# Side-chain swaps in a minibinder against a PTS IIA component

The target is a glucose-subfamily IIA component of the sugar phosphotransferase system (PTS) from Mycobacteriales, or possibly one domain of it.

Target sequence: MFGHKKTQLIAPVSGQIIPLSEVPDPTFAQGTVGYGFGVKTSGESVVSPVEGEIIMMFRTAHAFTVRTDSGVEVLVHVGIDTGKLDGEGFEAIAVRGDKVEAGAPVVRLNNLADLEAKVPSMITVVVVTNAKKVEPGELHLDASFGDPVLELK

Starting binder, 83 residues: MSLAQEIIRELIDEFGAGFYVHMRGSGVEVEYDFDEEEVEKVIKFLERLLERARKAGSKEAIAMLEYLLRVARKRLEEYRAAQ

Modelled complex:
Amino acid sequence: MFGHKKTQLIAPVSGQIIPLSEVPDPTFAQGTVGYGFGVKTSGESVVSPVEGEIIMMFRTAHAFTVRTDSGVEVLVHVGIDTGKLDGEGFEAIAVRGDKVEAGAPVVRLNNLADLEAKVPSMITVVVVTNAKKVEPGELHLDASFGDPVLELK
Amino acid sequence: MSLAQEIIRELIDEFGAGFYVHMRGSGVEVEYDFDEEEVEKVIKFLERLLERARKAGSKEAIAMLEYLLRVARKRLEEYRAAQ
Repeated sequence: MFGHKKTQLIAPVSGQIIPLSEVPDPTFAQGTVGYGFGVKTSGESVVSPVEGEIIMMFRTAHAFTVRTDSGVEVLVHVGIDTGKLDGEGFEAIAVRGDKVEAGAPVVRLNNLADLEAKVPSMITVVVVTNAKKVEPGELHLDASFGDPVLELK
Repeated sequence: MSLAQEIIRELIDEFGAGFYVHMRGSGVEVEYDFDEEEVEKVIKFLERLLERARKAGSKEAIAMLEYLLRVARKRLEEYRAAQ
């Protein structure tokens, strides 16, 4: 019966939570990838927003996807245009196939200030990519790192 | 939603979390972890989408799909060269 508990996405990195519509990337902001939220990244430890399995870890470590036991898929994309850095400043702590709890370390940034100088934004994007499986619930813009931000129904 | 964005949504729906595409500002960002057989399926799907975009006259969708096809075809050539 463990698959019946309510799914919540926690803030995966330190920083202010913002509505997805405020992310400076039109594809994310318009909801094309899915629904979710952004974080104005102020820390260097990126954790899983949800309990599940890492089903994608980009070779550049700037983004990863976690799938819950119920089949919800959540993309965490650290920064904007950060794929173009070819892995510079990113370290994968977890790999594809790893089972992770919410709050488990997945990516470490190695020098946030340097990264901020190289890309348009270090806002982290968190989106549910298979939105047809679940509907968004309440969004908590005042959440802190590790706190519930978005409930999934 | 523009036709280009609808197409991105269709790609995510068809191929799942192993395929990630978005357009931003001056370019297209793509990453996928497909084996050779999967990339062939992606190419065929992109070709059908390109026909649709051309019929619709969507310059944005055409440009995106032509780029995605170049990336996918280059990846396929790399797989075949590695054998």

The target's site combines hydrophobic Phe28, Val33, Met56, Phe58 and Leu75 with His62, His77 and charged residues such as Asp25 and Asp81. The binder meets it mainly through its first helix and two strands.

Every structure and binding effect described here is computed, not measured. Each round is compared with the reference, the best design so far.

## Round 1: Met23Pro

Q: With Met23Pro, is predicted binding tightened or loosened?

A: Seemingly neither, so the reference stays. In the binder's first strand, the Met23 backbone hydrogen-bonds to target Thr27. Proline only grazes that residue, at no apparent net cost.

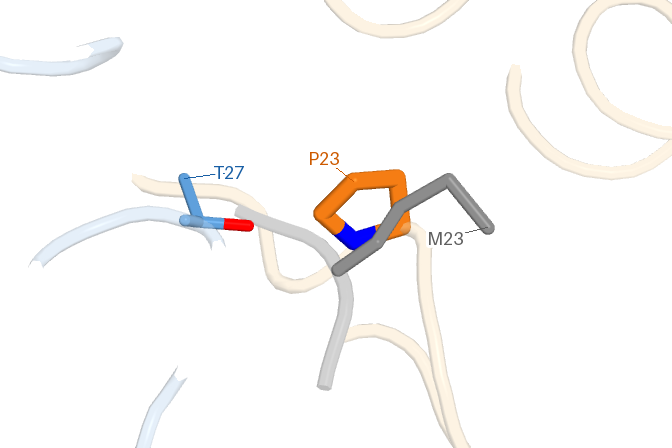
Met23Pro beside target Thr27, with the old side chain gray, the new one orange and target residues blue. The close-ups each come from a single predicted structure, whose polar contacts are dashed; some don't hold up in repeat predictions, and the text doesn't count them.

## Round 2: Asp13Lys + Ala17Arg

Q: Does Asp13Lys + Ala17Arg damage the interface?

A: Yes, predicted binding suffers greatly, and the pair is dropped. The binder's helical Asp13 lies near target Lys132, and its loop residue Ala17 rests on target Thr65. The variant cannot be placed reliably. Charge repulsion or crowding is plausible, but neither swap can be singled out.

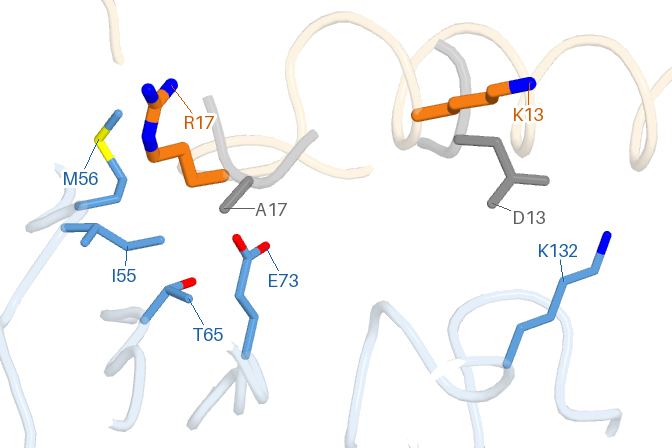
Asp13Lys + Ala17Arg with target Ile55, Met56, Thr65, Glu73 and Lys132.

## Round 3: Glu29His

Q: Would Glu29His be expected to raise or lower binding?

A: Lower it, most likely, so Glu29 stays. This second-strand glutamate sits near target Asp81, a like charge, yet replacing it leaves no dependable bound structure. That contact does not explain the loss.

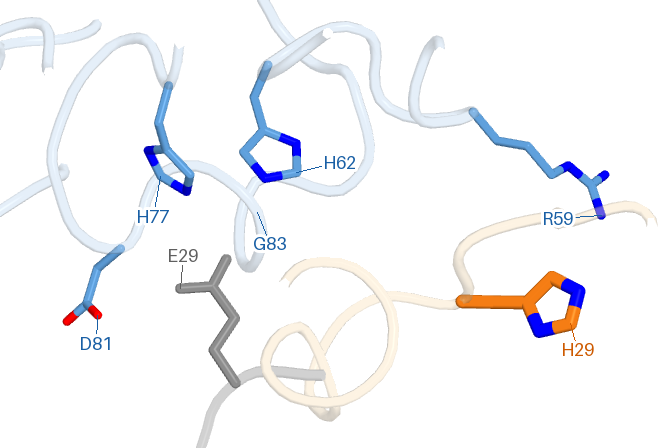
Glu29His laid onto the earlier pose, near target Arg59, His62, His77 and Asp81.

## Round 4: Ser2Thr + Phe34Leu

Q: Is Ser2Thr + Phe34Leu deleterious to binding?

A: No; it is predicted to be advantageous and becomes the reference. Neither binder loop position touches the target consistently, before or after, so contacts reveal neither the cause nor which swap matters.

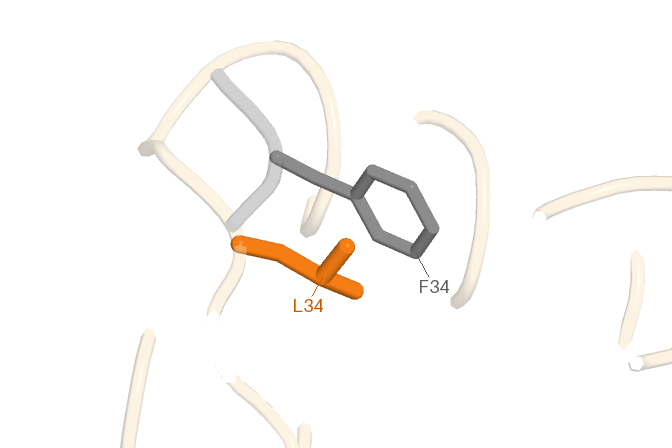
Phe34Leu, with no target residue close enough to draw.

## Round 5: Tyr20Leu

Q: Does Tyr20Leu disrupt association with the target?

A: No, modelled association is strongly promoted, and the swap is kept. On the binder's first strand, Tyr20 contacts target Val33, Phe58, Leu75 and Thr129; leucine retains only Val33. Its smaller, nonpolar side chain may let the surrounding interface settle better against this hydrophobic patch.

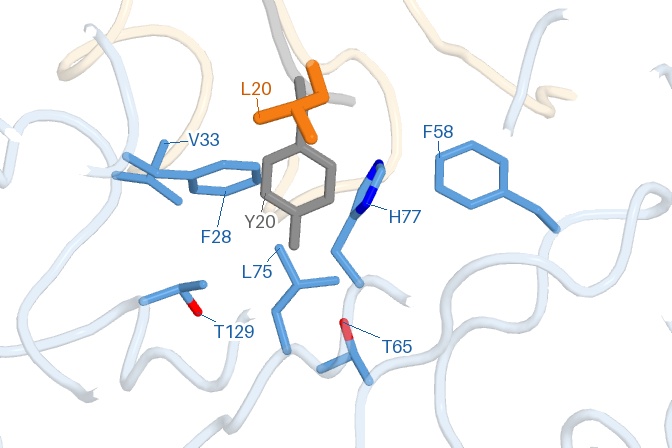
Tyr20Leu among target residues including Val33, Phe58, Leu75 and Thr129.

## Round 6: Glu31Ala

Q: With Glu31Ala, is predicted binding tightened or loosened?

A: Greatly loosened, by the look of it, so the reference stands. The binder's second-strand Glu31 lies against target Phe58 and hydrogen-bonds to target His62 and His77. Alanine touches target Met56 and Phe58 but cannot make those bonds, which probably explains the loss.

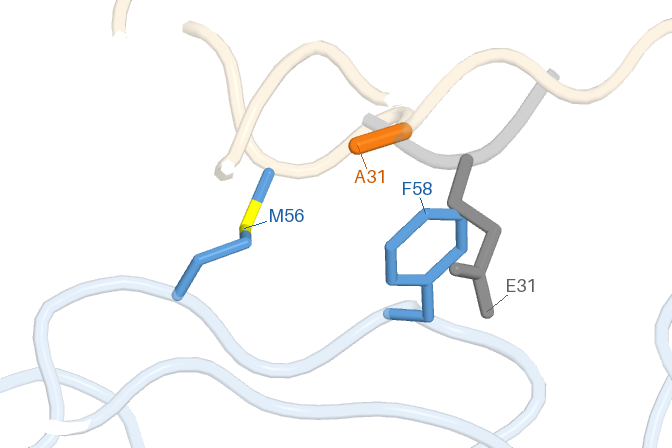
Glu31Ala with target Met56 and Phe58, the old binder laid onto the new pose.

## Round 7: Ile8His

Q: Can you tell whether Ile8His damages the interface?

A: Yes, predicted binding suffers, and Ile8 stays. Either side chain on the binder's first helix meets target Thr32, and binder Val21 even gains a backbone hydrogen bond to target Thr27. The contacts leave the loss unexplained; polar histidine may tolerate burial less well.

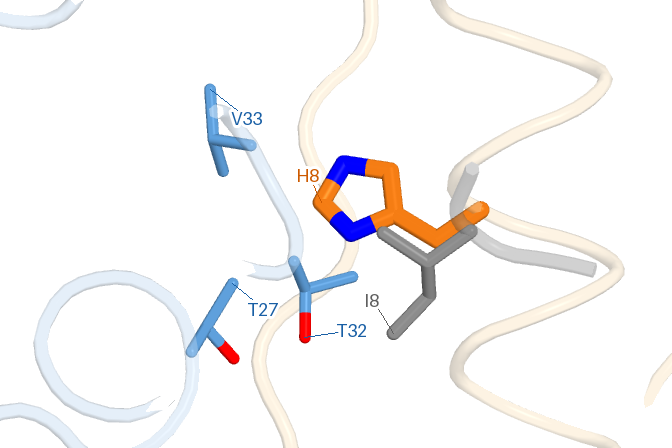
Ile8His with target Thr27, Thr32 and Val33.

## Round 8: Glu31Phe

Q: Relative to the reference, would Glu31Phe be expected to raise or lower binding?

A: Lower it sharply, most likely, so it is discarded. No trustworthy bound arrangement emerges. Phenylalanine cannot replace glutamate's hydrogen bonds to the target histidines, and its ring may also crowd them.

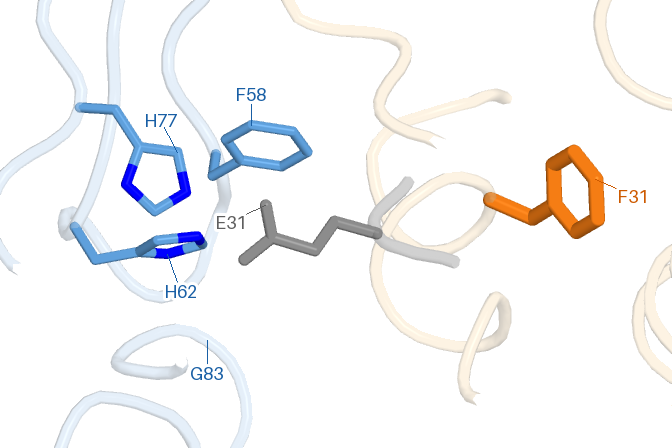
Glu31Phe laid onto the earlier pose, with target Phe58, His62, His77 and Gly83.

## Round 9: Asp33Glu

Q: Is Asp33Glu deleterious to binding?

A: No; it is computed to be advantageous and joins the reference. The binder's second-strand Asp33 touches target Phe58 and hydrogen-bonds to the backbone of target Arg59. Glutamate keeps these contacts and adds packing against target Met56 and Arg59, plausibly through its extra methylene. Binder Asp13 also gains a salt bridge to target Lys132.

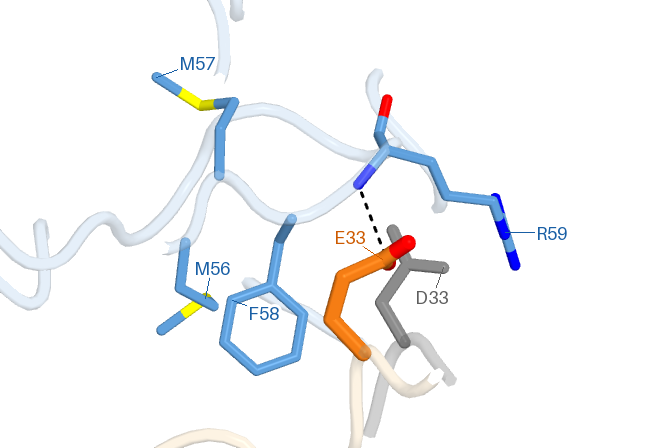
Asp33Glu with target Met56, Met57, Phe58 and Arg59.

## Round 10: Leu20Ile + Glu33Met

Q: Does Leu20Ile + Glu33Met disrupt association?

A: Yes, predicted association is severely disrupted, and neither is kept. Binder Ile20, branched closer to the backbone, only brushes target Val33 and Leu75. Binder Met33 retains target Phe58 but loses target Met56 and the Arg59 backbone bond. Either swap could be responsible.

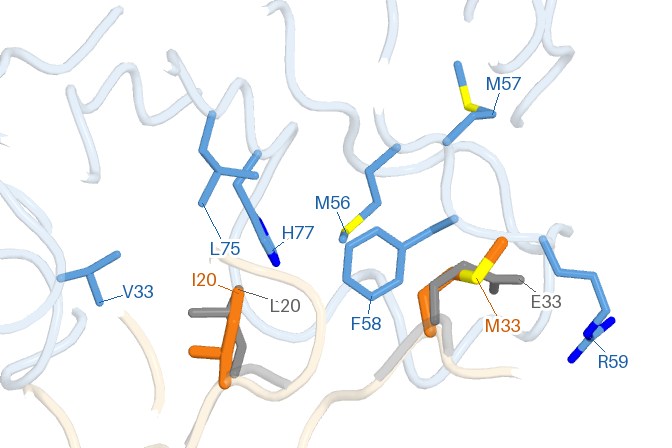
Leu20Ile + Glu33Met with target residues including Val33, Met56, Phe58, Arg59 and Leu75.

## Round 11: Ala17Tyr + Glu33Asp

Q: With Ala17Tyr + Glu33Asp, is modelled binding tightened or loosened?

A: Much loosened, apparently, so the reference holds. Binder Ala17 touches target Leu75, whereas tyrosine also reaches target Val33, Phe58 and His77, perhaps displacing binder Leu20, which loses its contact. Binder Asp33 trades glutamate's contacts for a backbone hydrogen bond to target Arg96. This reverses an earlier gain, so tyrosine's share is uncertain.

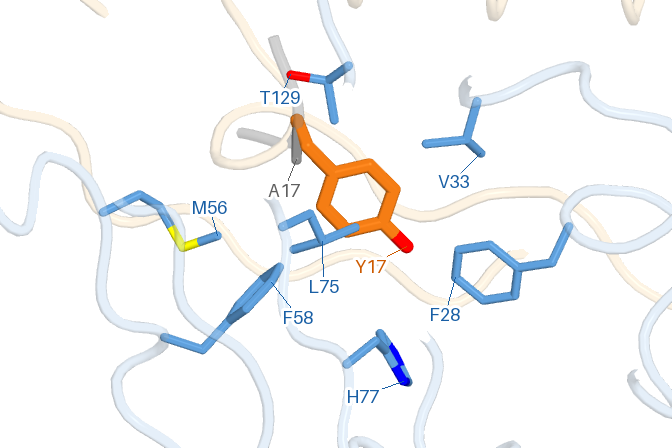
Ala17Tyr with target residues including Val33, Phe58, Leu75 and His77.

## Round 12: Asp35Trp

Q: Would Asp35Trp damage the interface?

A: Yes, binding is expected to suffer, and Asp35 stays. This binder loop residue scarcely reaches target Arg96, while tryptophan lies against it. However, binder Ile12, Asp13 and Leu20 lose target Thr129, Lys132 and Val33 respectively, suggesting that the bulky ring shifts the binder.

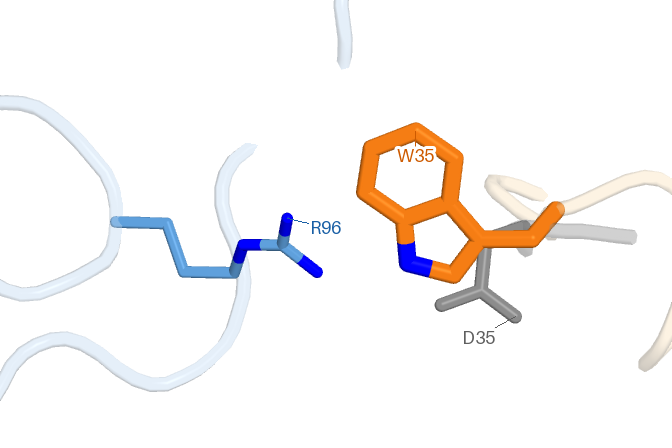
Asp35Trp beside target Arg96.

## Round 13: Glu33Thr

Q: Would Glu33Thr be expected to raise or lower binding?

A: Lower it greatly, most likely, so the binder keeps Glu33. Threonine still contacts target Met56 and Phe58 but loses Arg59 and its backbone bond, probably for lack of reach. The salt bridge to target Lys132 also disappears.

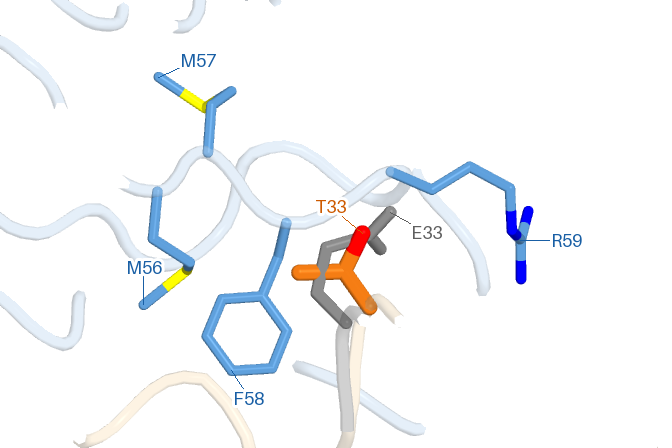
Glu33Thr with target Met56, Met57, Phe58 and Arg59.

## Round 14: Glu31Asp

Q: Is Glu31Asp deleterious to binding?

A: Yes, highly deleterious in the prediction, and it is dropped. Aspartate still hydrogen-bonds to target His62 and His77, but packing against His77 goes, and binder Ile12 leaves target Thr129. The shorter side chain may preserve its bonds only by pulling the binder out of position.

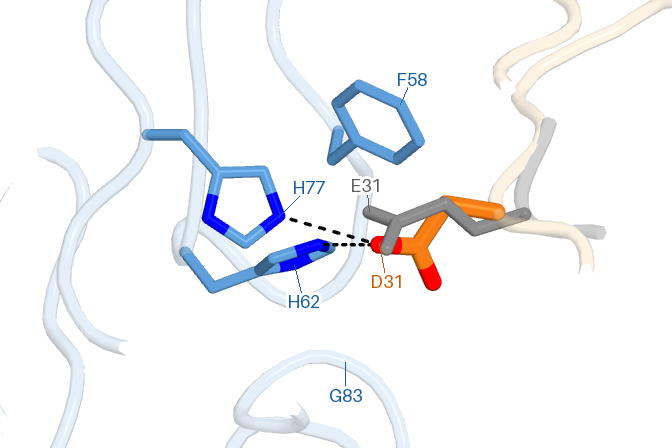
Glu31Asp with target Phe58, His62, His77 and Gly83.

## Round 15: Glu31Lys

Q: Does Glu31Lys disrupt the binder's association with the target?

A: Yes, computed association is badly disrupted, and the reference stays. Lysine keeps target Phe58 but bonds to the backbone of target Gly83 instead of the histidines. Its positive amine donates hydrogen bonds where the site seems to want an acceptor.

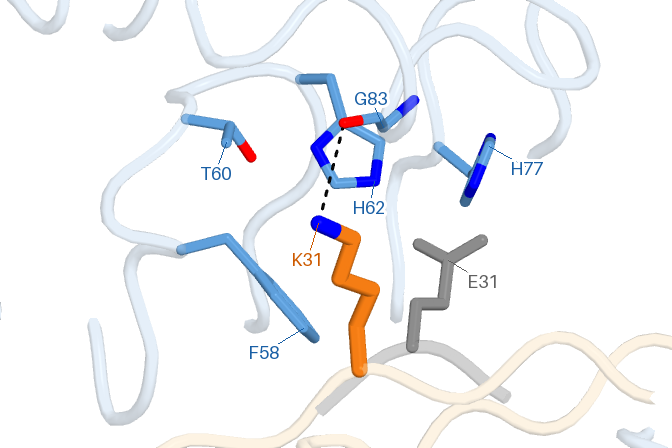
Glu31Lys with target Phe58, Thr60, His62, His77 and Gly83.

## Round 16: Glu31Met

Q: With Glu31Met, is predicted binding tightened or loosened?

A: Greatly loosened, it appears, so binder Glu31 remains. Methionine gives up target Phe58, His62 and His77 and finds no lasting partner. Similar length without the carboxylate seems insufficient.

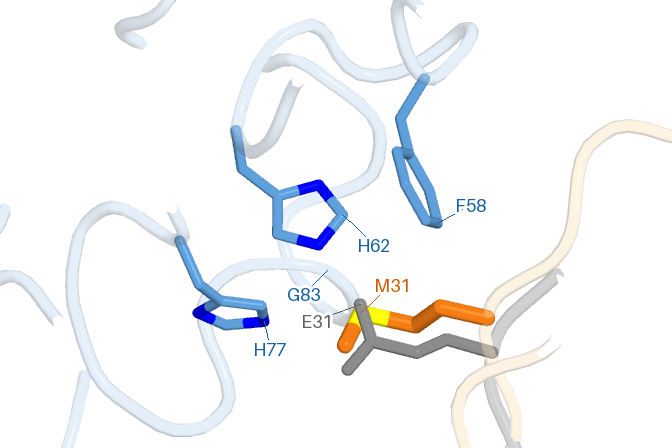
Glu31Met with target Phe58, His62, His77 and Gly83.

## Round 17: Gly16Gln

Q: Can you tell whether Gly16Gln damages the interface?

A: Yes, predicted binding suffers heavily, and the swap is dropped. The binder's loop Gly16 skims target Glu73. Glutamine adds only glancing contacts with target Ile55, Met56 and Arg67, while binder Ile12, Asp13 and Ala17 lose target Thr129, Lys132 and Leu75. The turn may need glycine's small size or backbone freedom.

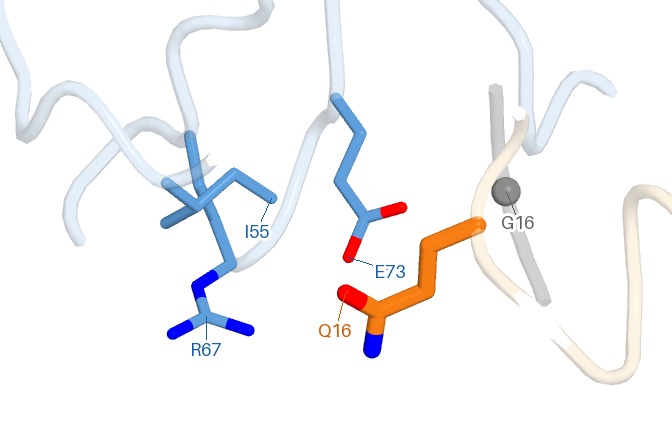
Gly16Gln with target Ile55, Arg67 and Glu73.

## Ser2Thr + Tyr20Leu + Asp33Glu + Phe34Leu

The best design carries the swaps from rounds 4, 5 and 9. It is predicted to bind far better than the starting binder, with a confidently modelled interface.

Final sequence: MTLAQEIIRELIDEFGAGFLVHMRGSGVEVEYELDEEEVEKVIKFLERLLERARKAGSKEAIAMLEYLLRVARKRLEEYRAAQ

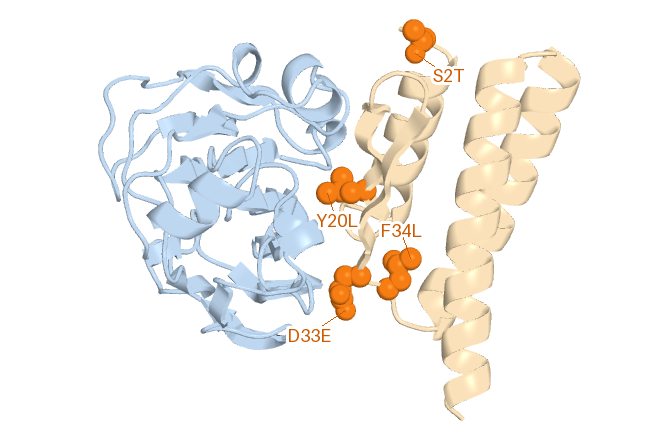
The final complex, target pale blue and binder pale orange, with Ser2Thr + Tyr20Leu + Asp33Glu + Phe34Leu as orange spheres.

## What this target wants

The predictions favor glutamate at binder positions 31 and 33, apparently for both reach and hydrogen bonding. The first engages target His62 and His77, the second the backbone of target Arg59, and both lie against target Phe58.

They also favor leucine over tyrosine at binder position 20, facing target Val33, along with isoleucine at 8, glutamate at 29 and a compact Gly16–Ala17 loop. Binder Gln5, Arg9, His22 and Arg24 supply further polar contacts, though no swap tests them.

The predictions argue against shortening either key glutamate, removing its carboxylate, or adding bulk at binder positions 16 and 35, and possibly 17. A larger side chain can gain local contacts while the interface as a whole fares worse.